Side-chain swaps in a nanobody against a TIGR00725 family protein

The target was a TIGR00725 family protein from Betaproteobacteria.

Target sequence: MPVGVIGPRVATEEQTRVAETIAHALARAGIAIVGGGKGGVMEAAARGAHRAGGVAIGLLPEDDAQRANRYLSVALPTGLGITRNSLIARSSLCLVAVGGGLGTLSEIALGLQWGKPVFAACDAPLVAGVETFASADVLLVRAARWLTMLA

Starting nanobody, numbered sequentially along the chain: QVQLVESGGGSVQAGGSLRLSCAASGTFSSFLVVGWFRQAPGKEREGVAALIIFIDFPYYADSVKGRFTVSLDNAKNTVYLQMNSLKPEDTALYYCAATSRSVVSIFRPGDYDYWGQGTQVTVSA

Folding the sequences together gives this model.
């Protein structure tokens, strides 16, 4: 199962850098990345996975892939609009949230409801059960520890 | 108790290369992170490179990025620090460190439970 990297469609430079770093590290280890396939954090995560030679999956809200970012390996139009956020959370092994607003919050809430870990950075929405980190490296160490417990 | 032993230090001229090795009495796959730290005389111990073991992901201090490479050879149970394009400011005692716990910072010495005795690297102008 992929790791979901979630965050805003319009990202700050820090959010972009952190999302790209995290997705790159995971994809380099052979872990596929899933996200919304659009701009901002979604694009940065796809770019990170692409640069690692890994897999980036985009679940797009539209009926076609015309607005997909250029770094996706797989672009899947869902036609579900906003509600495609539930598919991102459902299909993810765990979630990495980098910044974000209400769309990111919806994915966080569903992830927690379904018993999936949520690791957050860069002022992602605060919800009980989310683990928040100051930097990409610390988040990656924590996520790696959790992933070893699955093996 | 896990023991870490560094080797491969020595003297070289600026622009040269050295490869440090860190051997462990237990397997490195049981750790979360292995780090390389260094301490020059009169300075605080600083992080140089680290490897997140499970995902084989390296992290580098800005001062060494592009010049140093950290890696793990699972078959030899040995972590390496390849140091290229060495500069006089790289002169220091180099330590291998490891932890099985999450960290507050990947280059924070206090987050590492196991330490080697260090190996000296001296880079002459």
């Amino acid at each position: 199962m992929p790791v979901g990297v979630i965050g805003p469609r319009v990202a700050t430079e820090e959010q972009t850098r952190v999302a790209e770093t995290i997705a790159h590290a995971l994809a380099r280890a052979g872990i596929a990345i899933v996200g919304g396939g659009k701009g901002g954090v979604m694009e940065a995560a796809a770019r990170g996975a692409h640069r690692a030679g890994g897999v980036a999956i985009g679940l797009l809200p539209e009926d076609d892939a015309q607005r997909a970012n250029r770094y996706l390996s797989v672009a899947l139009p869902t036609g579900l609009g906003i509600t495609r956020n539930s598919l991102i959370a459902r299909s993810s092994l765990c979630l990495v949230a980098v910044g974000g607003g209400l769309g990111t919050l919806s994915e966080i809430a569903l992830g927690l409801q379904w018993g999936k870990p949520v690791f957050a950075a860069c002022d992602a929405p605060l919800v009980a059960g989310v683990e928040t980190f100051a930097s990409a490296d610390v988040l990656l160490v924590r996520a790696a520890r959790w992933l070893t417990m699955l093996a | 108790q896990v023991q870490l032993v560094e080797s491969g230090g020595g003297s070289v001229q600026a622009g040269g290369s050295l490869r440090l090795s860190c051997a462990a009495s237990g397997t490195f796959s049981s750790f979360l992170v292995v780090g390389w730290f260094r301490q020059a005389p009169g300075k605080e111990r600083e992080g140089v490179a680290a490897l997140i073991i499970f995902i084989d992901f390296p992290y580098y201090a800005d001062s060494v990025k592009g010049r140093f490479t950290v890696s793990l050879d699972n078959a030899k149970n040995t972590v390496y620090l390849q140091m290229n394009s060495l500069k006089p400011e790289d002169t220091a005692l180099y330590y291998c460190a490891a932890t099985s716990r999450s960290v507050v910072s990947i280059f924070r010495p206090g987050d590492y439970d196991y330490w080697g005795q260090g190996t000296q690297v001296t880079v002459s102008a």

All structures and effects described here were computed, and none has been confirmed by experiment.

The first mutant, Phe54Leu in CDR2, was predicted to diminish binding greatly. In the starting nanobody, the Phe54 ring lay against the target's Leu147 and Thr148. With leucine there, the complex could not be modelled reliably, so it was unclear what the smaller side chain touched. The starting sequence remained the working design.

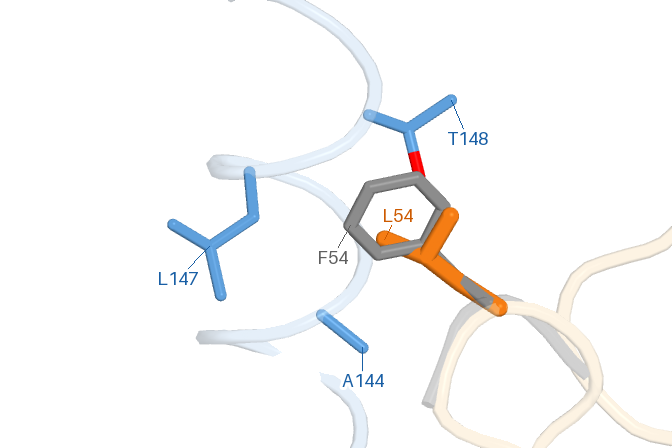
Phe54Leu beside target Ala144, Leu147 and Thr148, with the old side chain in gray, the new one in orange and the target's residues in blue. These views use one predicted model apiece and draw its polar contacts as dashes; the description keeps to bonds found in a majority of the models.

Ser105Thr, in CDR3, was expected to be a much weaker binder and was set aside. The original serine only grazed the target's Val138, and the threonine mutant had no dependable placement on the target. Threonine keeps the hydroxyl but adds a methyl branch next to the backbone, which may have crowded the loop. So faint an original contact did not explain so large a loss.

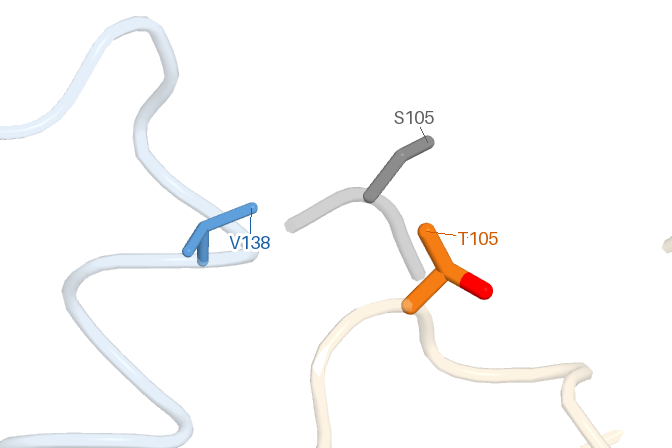
Ser105Thr shown with target Val138.

Predicted binding was also sharply reduced by Ser105Tyr. This swap put a large aromatic ring where serine had brushed the target's Val138, and again the binding arrangement was uncertain. Two quite different enlargements had fared badly, suggesting that the position had little room to spare. Ser105 stayed.

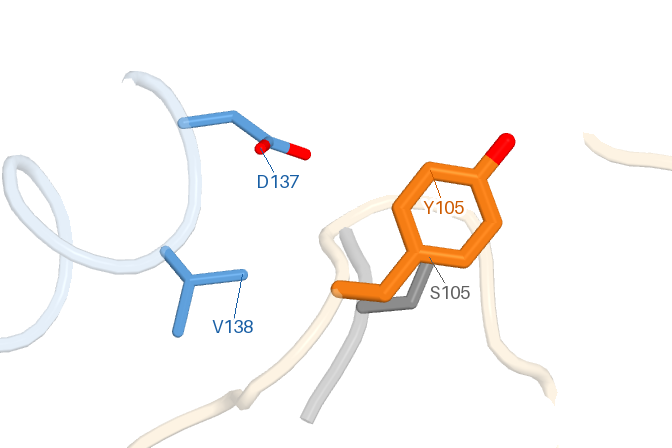
Ser105Tyr laid onto the earlier design's pose, with target Asp137 and Val138.

Val103Phe, also in CDR3, was predicted to be very harmful. The nanobody's Val103 rested on the target's Val141, as did its Leu32, Val33 and Ile52. The mutant gave no trustworthy complex to inspect, but a phenyl ring could plausibly have overfilled a spot where several aliphatic side chains already met. The working design kept valine.

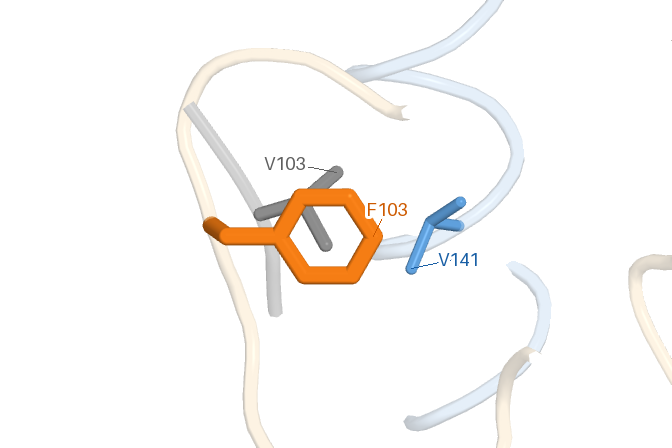
Val103Phe shown with target Val141.

With Ser100Tyr, predicted binding was essentially unchanged. The CDR3 serine had been just within reach of the target's Arg145, whereas the tyrosine made no consistent contact with the target. Elsewhere, the nanobody's Leu32 picked up a contact with target Ala144. The ring appeared to be tolerated because it stayed out of the interface, and the swap was not carried forward.

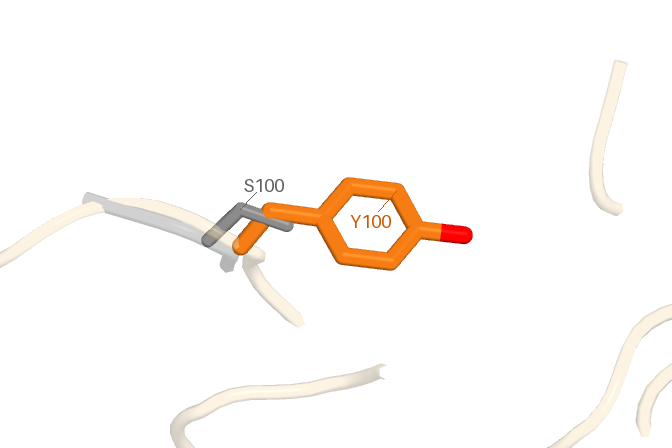
Ser100Tyr, with no target residue close enough to be drawn.

The CDR2 swap Asp56Gly was predicted to diminish binding severely and was dropped. Asp56 had formed a backbone hydrogen bond with the target's Arg28, while the glycine mutant could not be placed with confidence. Glycine can still make backbone hydrogen bonds, but it loosens a loop and may have left this one poorly shaped for the interaction. Removing a negative charge near an arginine could also have contributed.

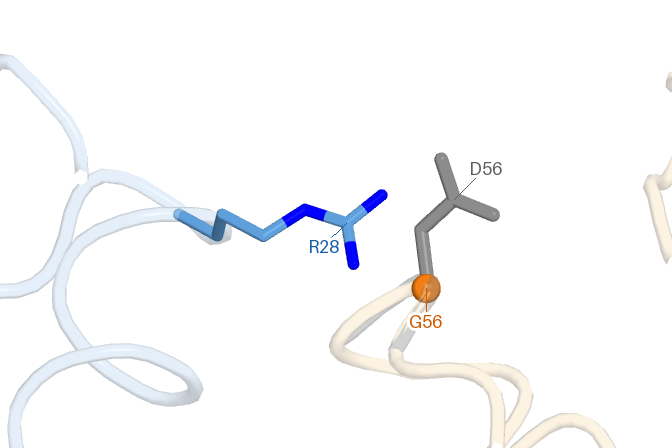
Asp56Gly shown with target Arg28.

Leu32Phe, in CDR1, was expected to be a weaker binder. Leucine had nestled against the target's Val141 and Arg145, and the phenylalanine model was too uncertain to assign new contacts. As at nanobody position 103, a rigid ring seemed a poor substitute for an aliphatic side chain beside target Val141. The starting sequence was still the working design.

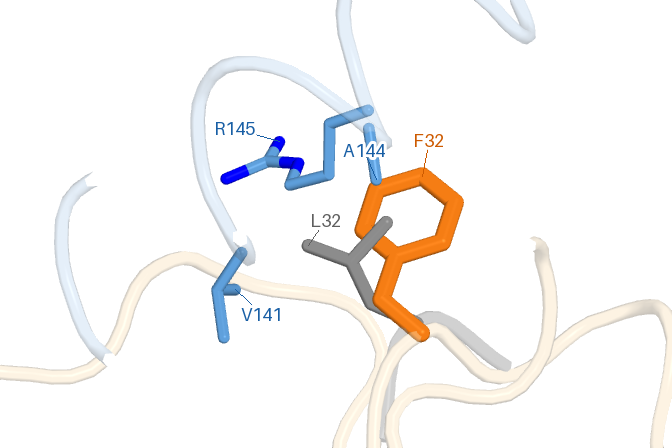
Leu32Phe among target Val141, Ala144 and Arg145.

Predicted binding was improved by Val104Ser in CDR3, and this mutant became the working design. Both valine and serine made only glancing contact with the target's Val138. The nanobody's Leu32 gained a contact with target Ala144, but that had also happened with Ser100Tyr to no benefit, so the contacts did not account for the gain. Shedding a branched, hydrophobic side chain that was doing little may have let the loop settle more comfortably.

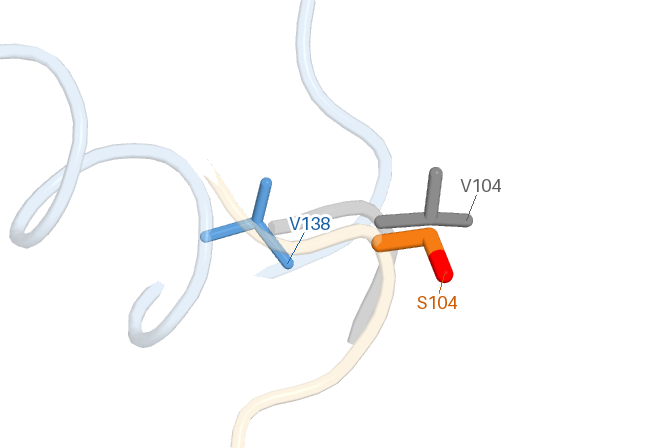
Val104Ser shown with target Val138.

Trimming the same position further with Ser104Gly was predicted to be harmless, though no help. Glycine skimmed the target's Val138 just as serine had, and the nanobody's Ile55 gained a contact with target Leu140. Since the hydroxyl was dispensable, the earlier improvement more likely came from removing valine's bulk than from adding a polar group. The working design retained Ser104.

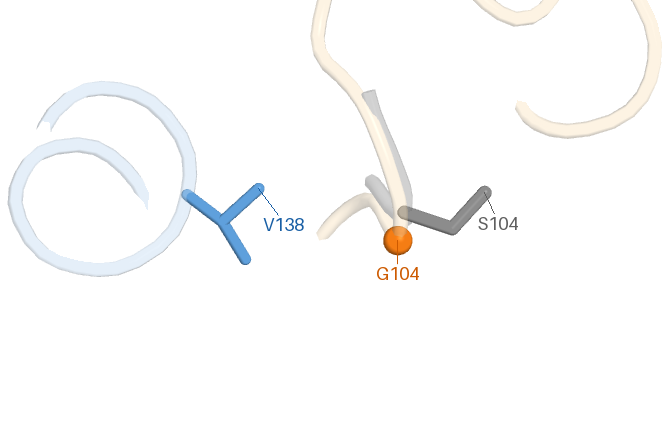
Ser104Gly shown with target Val138.

Phe54Leu, now made alongside Ser104, was predicted to be harmful. This time the complex could be interpreted. Phenylalanine had covered the target's Leu147 and Thr148, while leucine kept Thr148, gave up Leu147 and met Ala144 instead. Exchanging a broad hydrophobic contact for one with a small alanine may have been a poor trade, and Phe54 was kept.

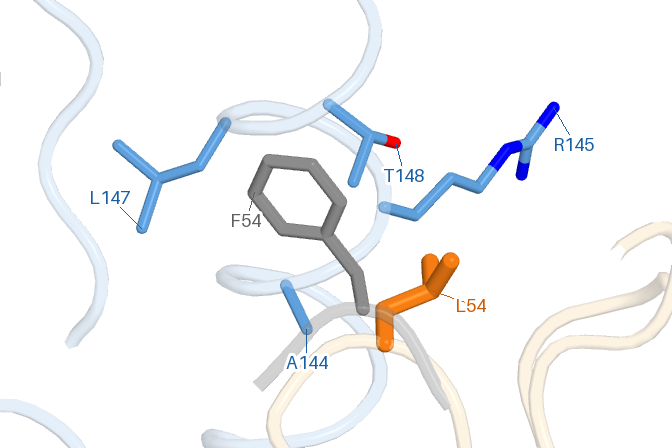
Phe54Leu among target Ala144, Arg145, Leu147 and Thr148.

Ser105Asn reduced predicted binding and was not adopted. In the working design, serine lightly touched the target's Asp137 and Val138, and asparagine did the same, so the contacts offered no explanation. Threonine, tyrosine and asparagine are all larger than serine, however, and all had fared worse. That pattern pointed to a limit on size or a preferred loop shape at this position.

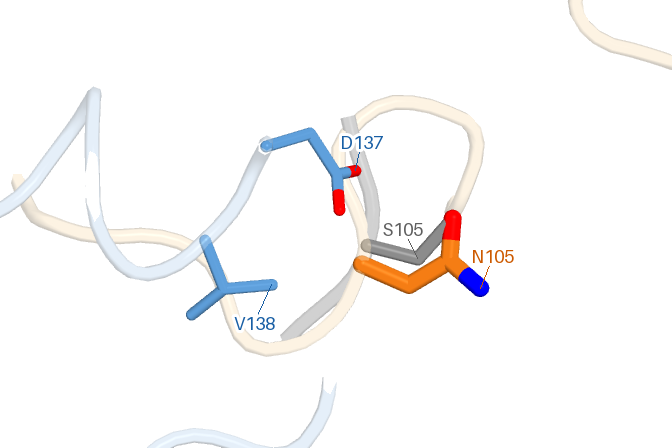
Ser105Asn shown with target Asp137 and Val138.

Leu32Val left predicted binding about the same. Leucine had reached the target's Val141, Ala144 and Arg145, and the shorter valine held on to Val141 and Arg145. The nanobody also lost the contact between its Val33 and target Val141, along with the backbone hydrogen bond from its Ile106 to target Asp137. These losses had no evident cost, and position 32 seemed to accept a smaller aliphatic residue more readily than an aromatic one. Leu32 stayed in the working design.

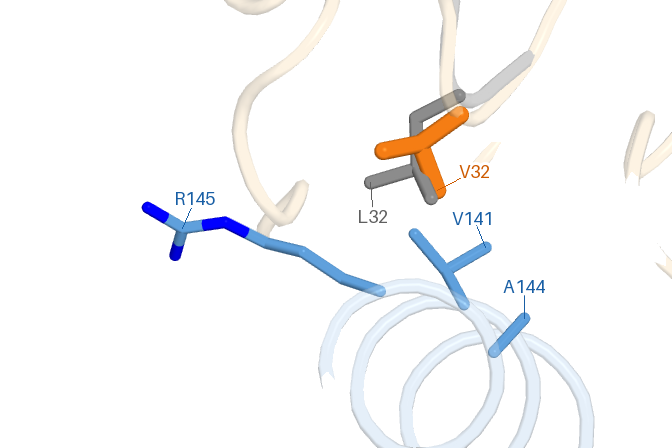
Leu32Val among target Val141, Ala144 and Arg145.

Tyr59Phe, in CDR2, was predicted to boost binding and joined Ser104 in the working design. Tyrosine had leaned on the target's Asp137 and Leu140 and hydrogen-bonded to the Asp137 backbone. Phenylalanine kept both ring contacts without that bond. The nanobody's Phe57 also lost touch with target Leu140, and the backbone hydrogen bond between its Ile106 and target Asp137 disappeared. A tally of contacts would therefore have pointed the wrong way. One possible reading is that the hydroxyl cost more to bury than its bond repaid, or held the ring in a less favorable position.

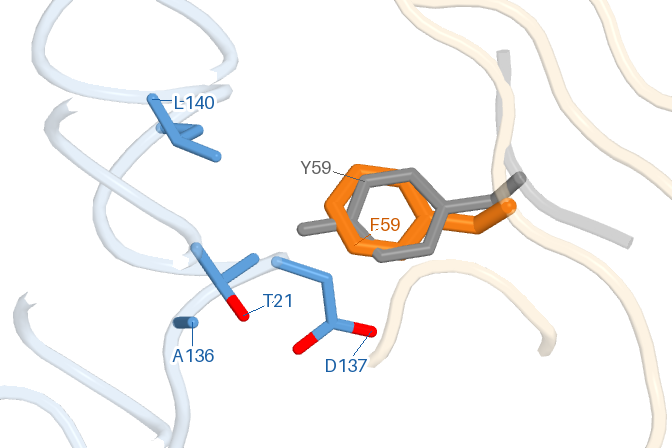
Tyr59Phe among target Thr21, Ala136, Asp137 and Leu140.

On the design carrying Ser104 and Phe59, Phe54Leu was again expected to give a weaker binder. Phenylalanine here spanned the target's Leu147, Thr148 and Ala151, whereas leucine touched Ala144, Leu147 and Thr148. The nanobody's Phe59 gained target Thr21, and its Leu32 lost target Ala144. Leucine fell short even with the Leu147 contact intact, so losing that contact could not be the general explanation for its poor showing. The swap was discarded.

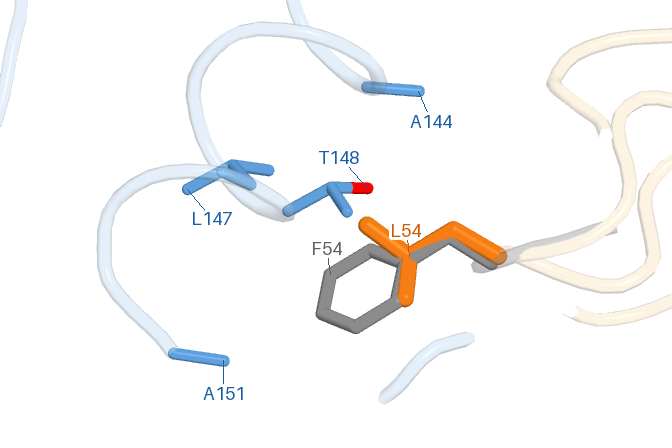
Phe54Leu among target Ala144, Leu147, Thr148 and Ala151.

Phe54Pro was predicted to be helpful and was carried forward. Where phenylalanine had reached the target's Leu147, Thr148 and Ala151, proline sat against Ala144 and Thr148, and the nanobody's Phe59 again gained target Thr21. Leucine had produced each of these contacts in one mutant or another without benefit, so they did not explain the result. Proline restricts the backbone and may have held CDR2 in a shape suited to the target's helical surface. On that reading, leucine gave up the broad aromatic ring without providing any rigidity in return.

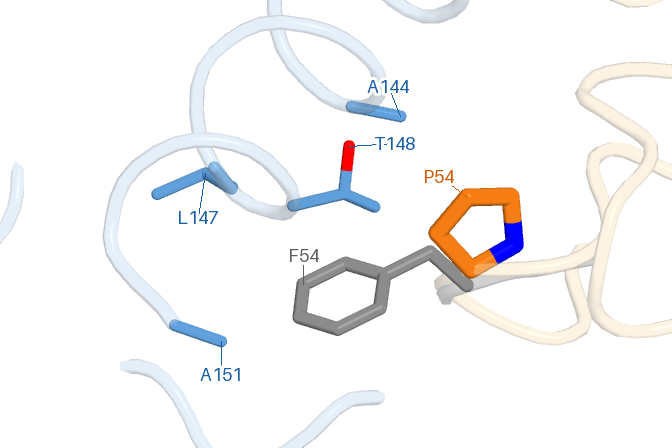
Phe54Pro among target Ala144, Leu147, Thr148 and Ala151.

The best design overall combined Phe54Pro, Tyr59Phe and Val104Ser. It was expected to be a much stronger binder than the starting nanobody, and its interface was modelled with confidence.

Final nanobody sequence: QVQLVESGGGSVQAGGSLRLSCAASGTFSSFLVVGWFRQAPGKEREGVAALIIPIDFPFYADSVKGRFTVSLDNAKNTVYLQMNSLKPEDTALYYCAATSRSVSSIFRPGDYDYWGQGTQVTVSA

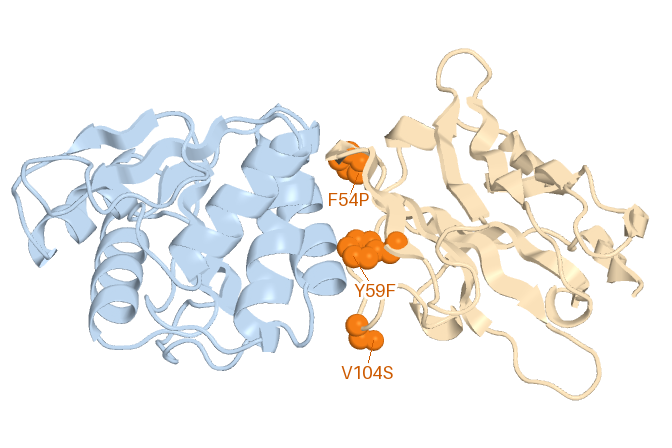
The whole final complex, with the target in pale blue, the nanobody in pale orange and the side chains that differ from the start as orange spheres.

The predictions favor a compact, mostly hydrophobic surface laid across the target's helices. Target Val141 was met by the nanobody's Leu32, Val33, Ile52 and Val103, and target Leu140 by its Ile52, Ile55 and Phe59. Aliphatic side chains were preferred at nanobody positions 32 and 103, with leucine or valine acceptable at 32. Aromatic rings had their place on the other side of the site, where the nanobody's Phe57 lay on target His24, Ala25 and Arg28, and its Phe59 on target Thr21, Asp137 and Leu140. Backbone hydrogen bonds linked nanobody Asp56 to target Arg28 and nanobody Ile106 to target Asp137, although the latter came and went. Nanobody positions 33, 52, 55, 57 and 106 were never swapped, so their preferences remain untested.

Elsewhere on the nanobody, the predictions favor proline at 54 against target Ala144 and Thr148, aspartate at 56, phenylalanine over tyrosine at 59, serine or glycine at 104, and serine at 105. They argue against phenylalanine at 32 or 103, leucine at 54, glycine at 56 and larger residues at 105. Every predicted gain came from a smaller side chain, and no enlargement helped.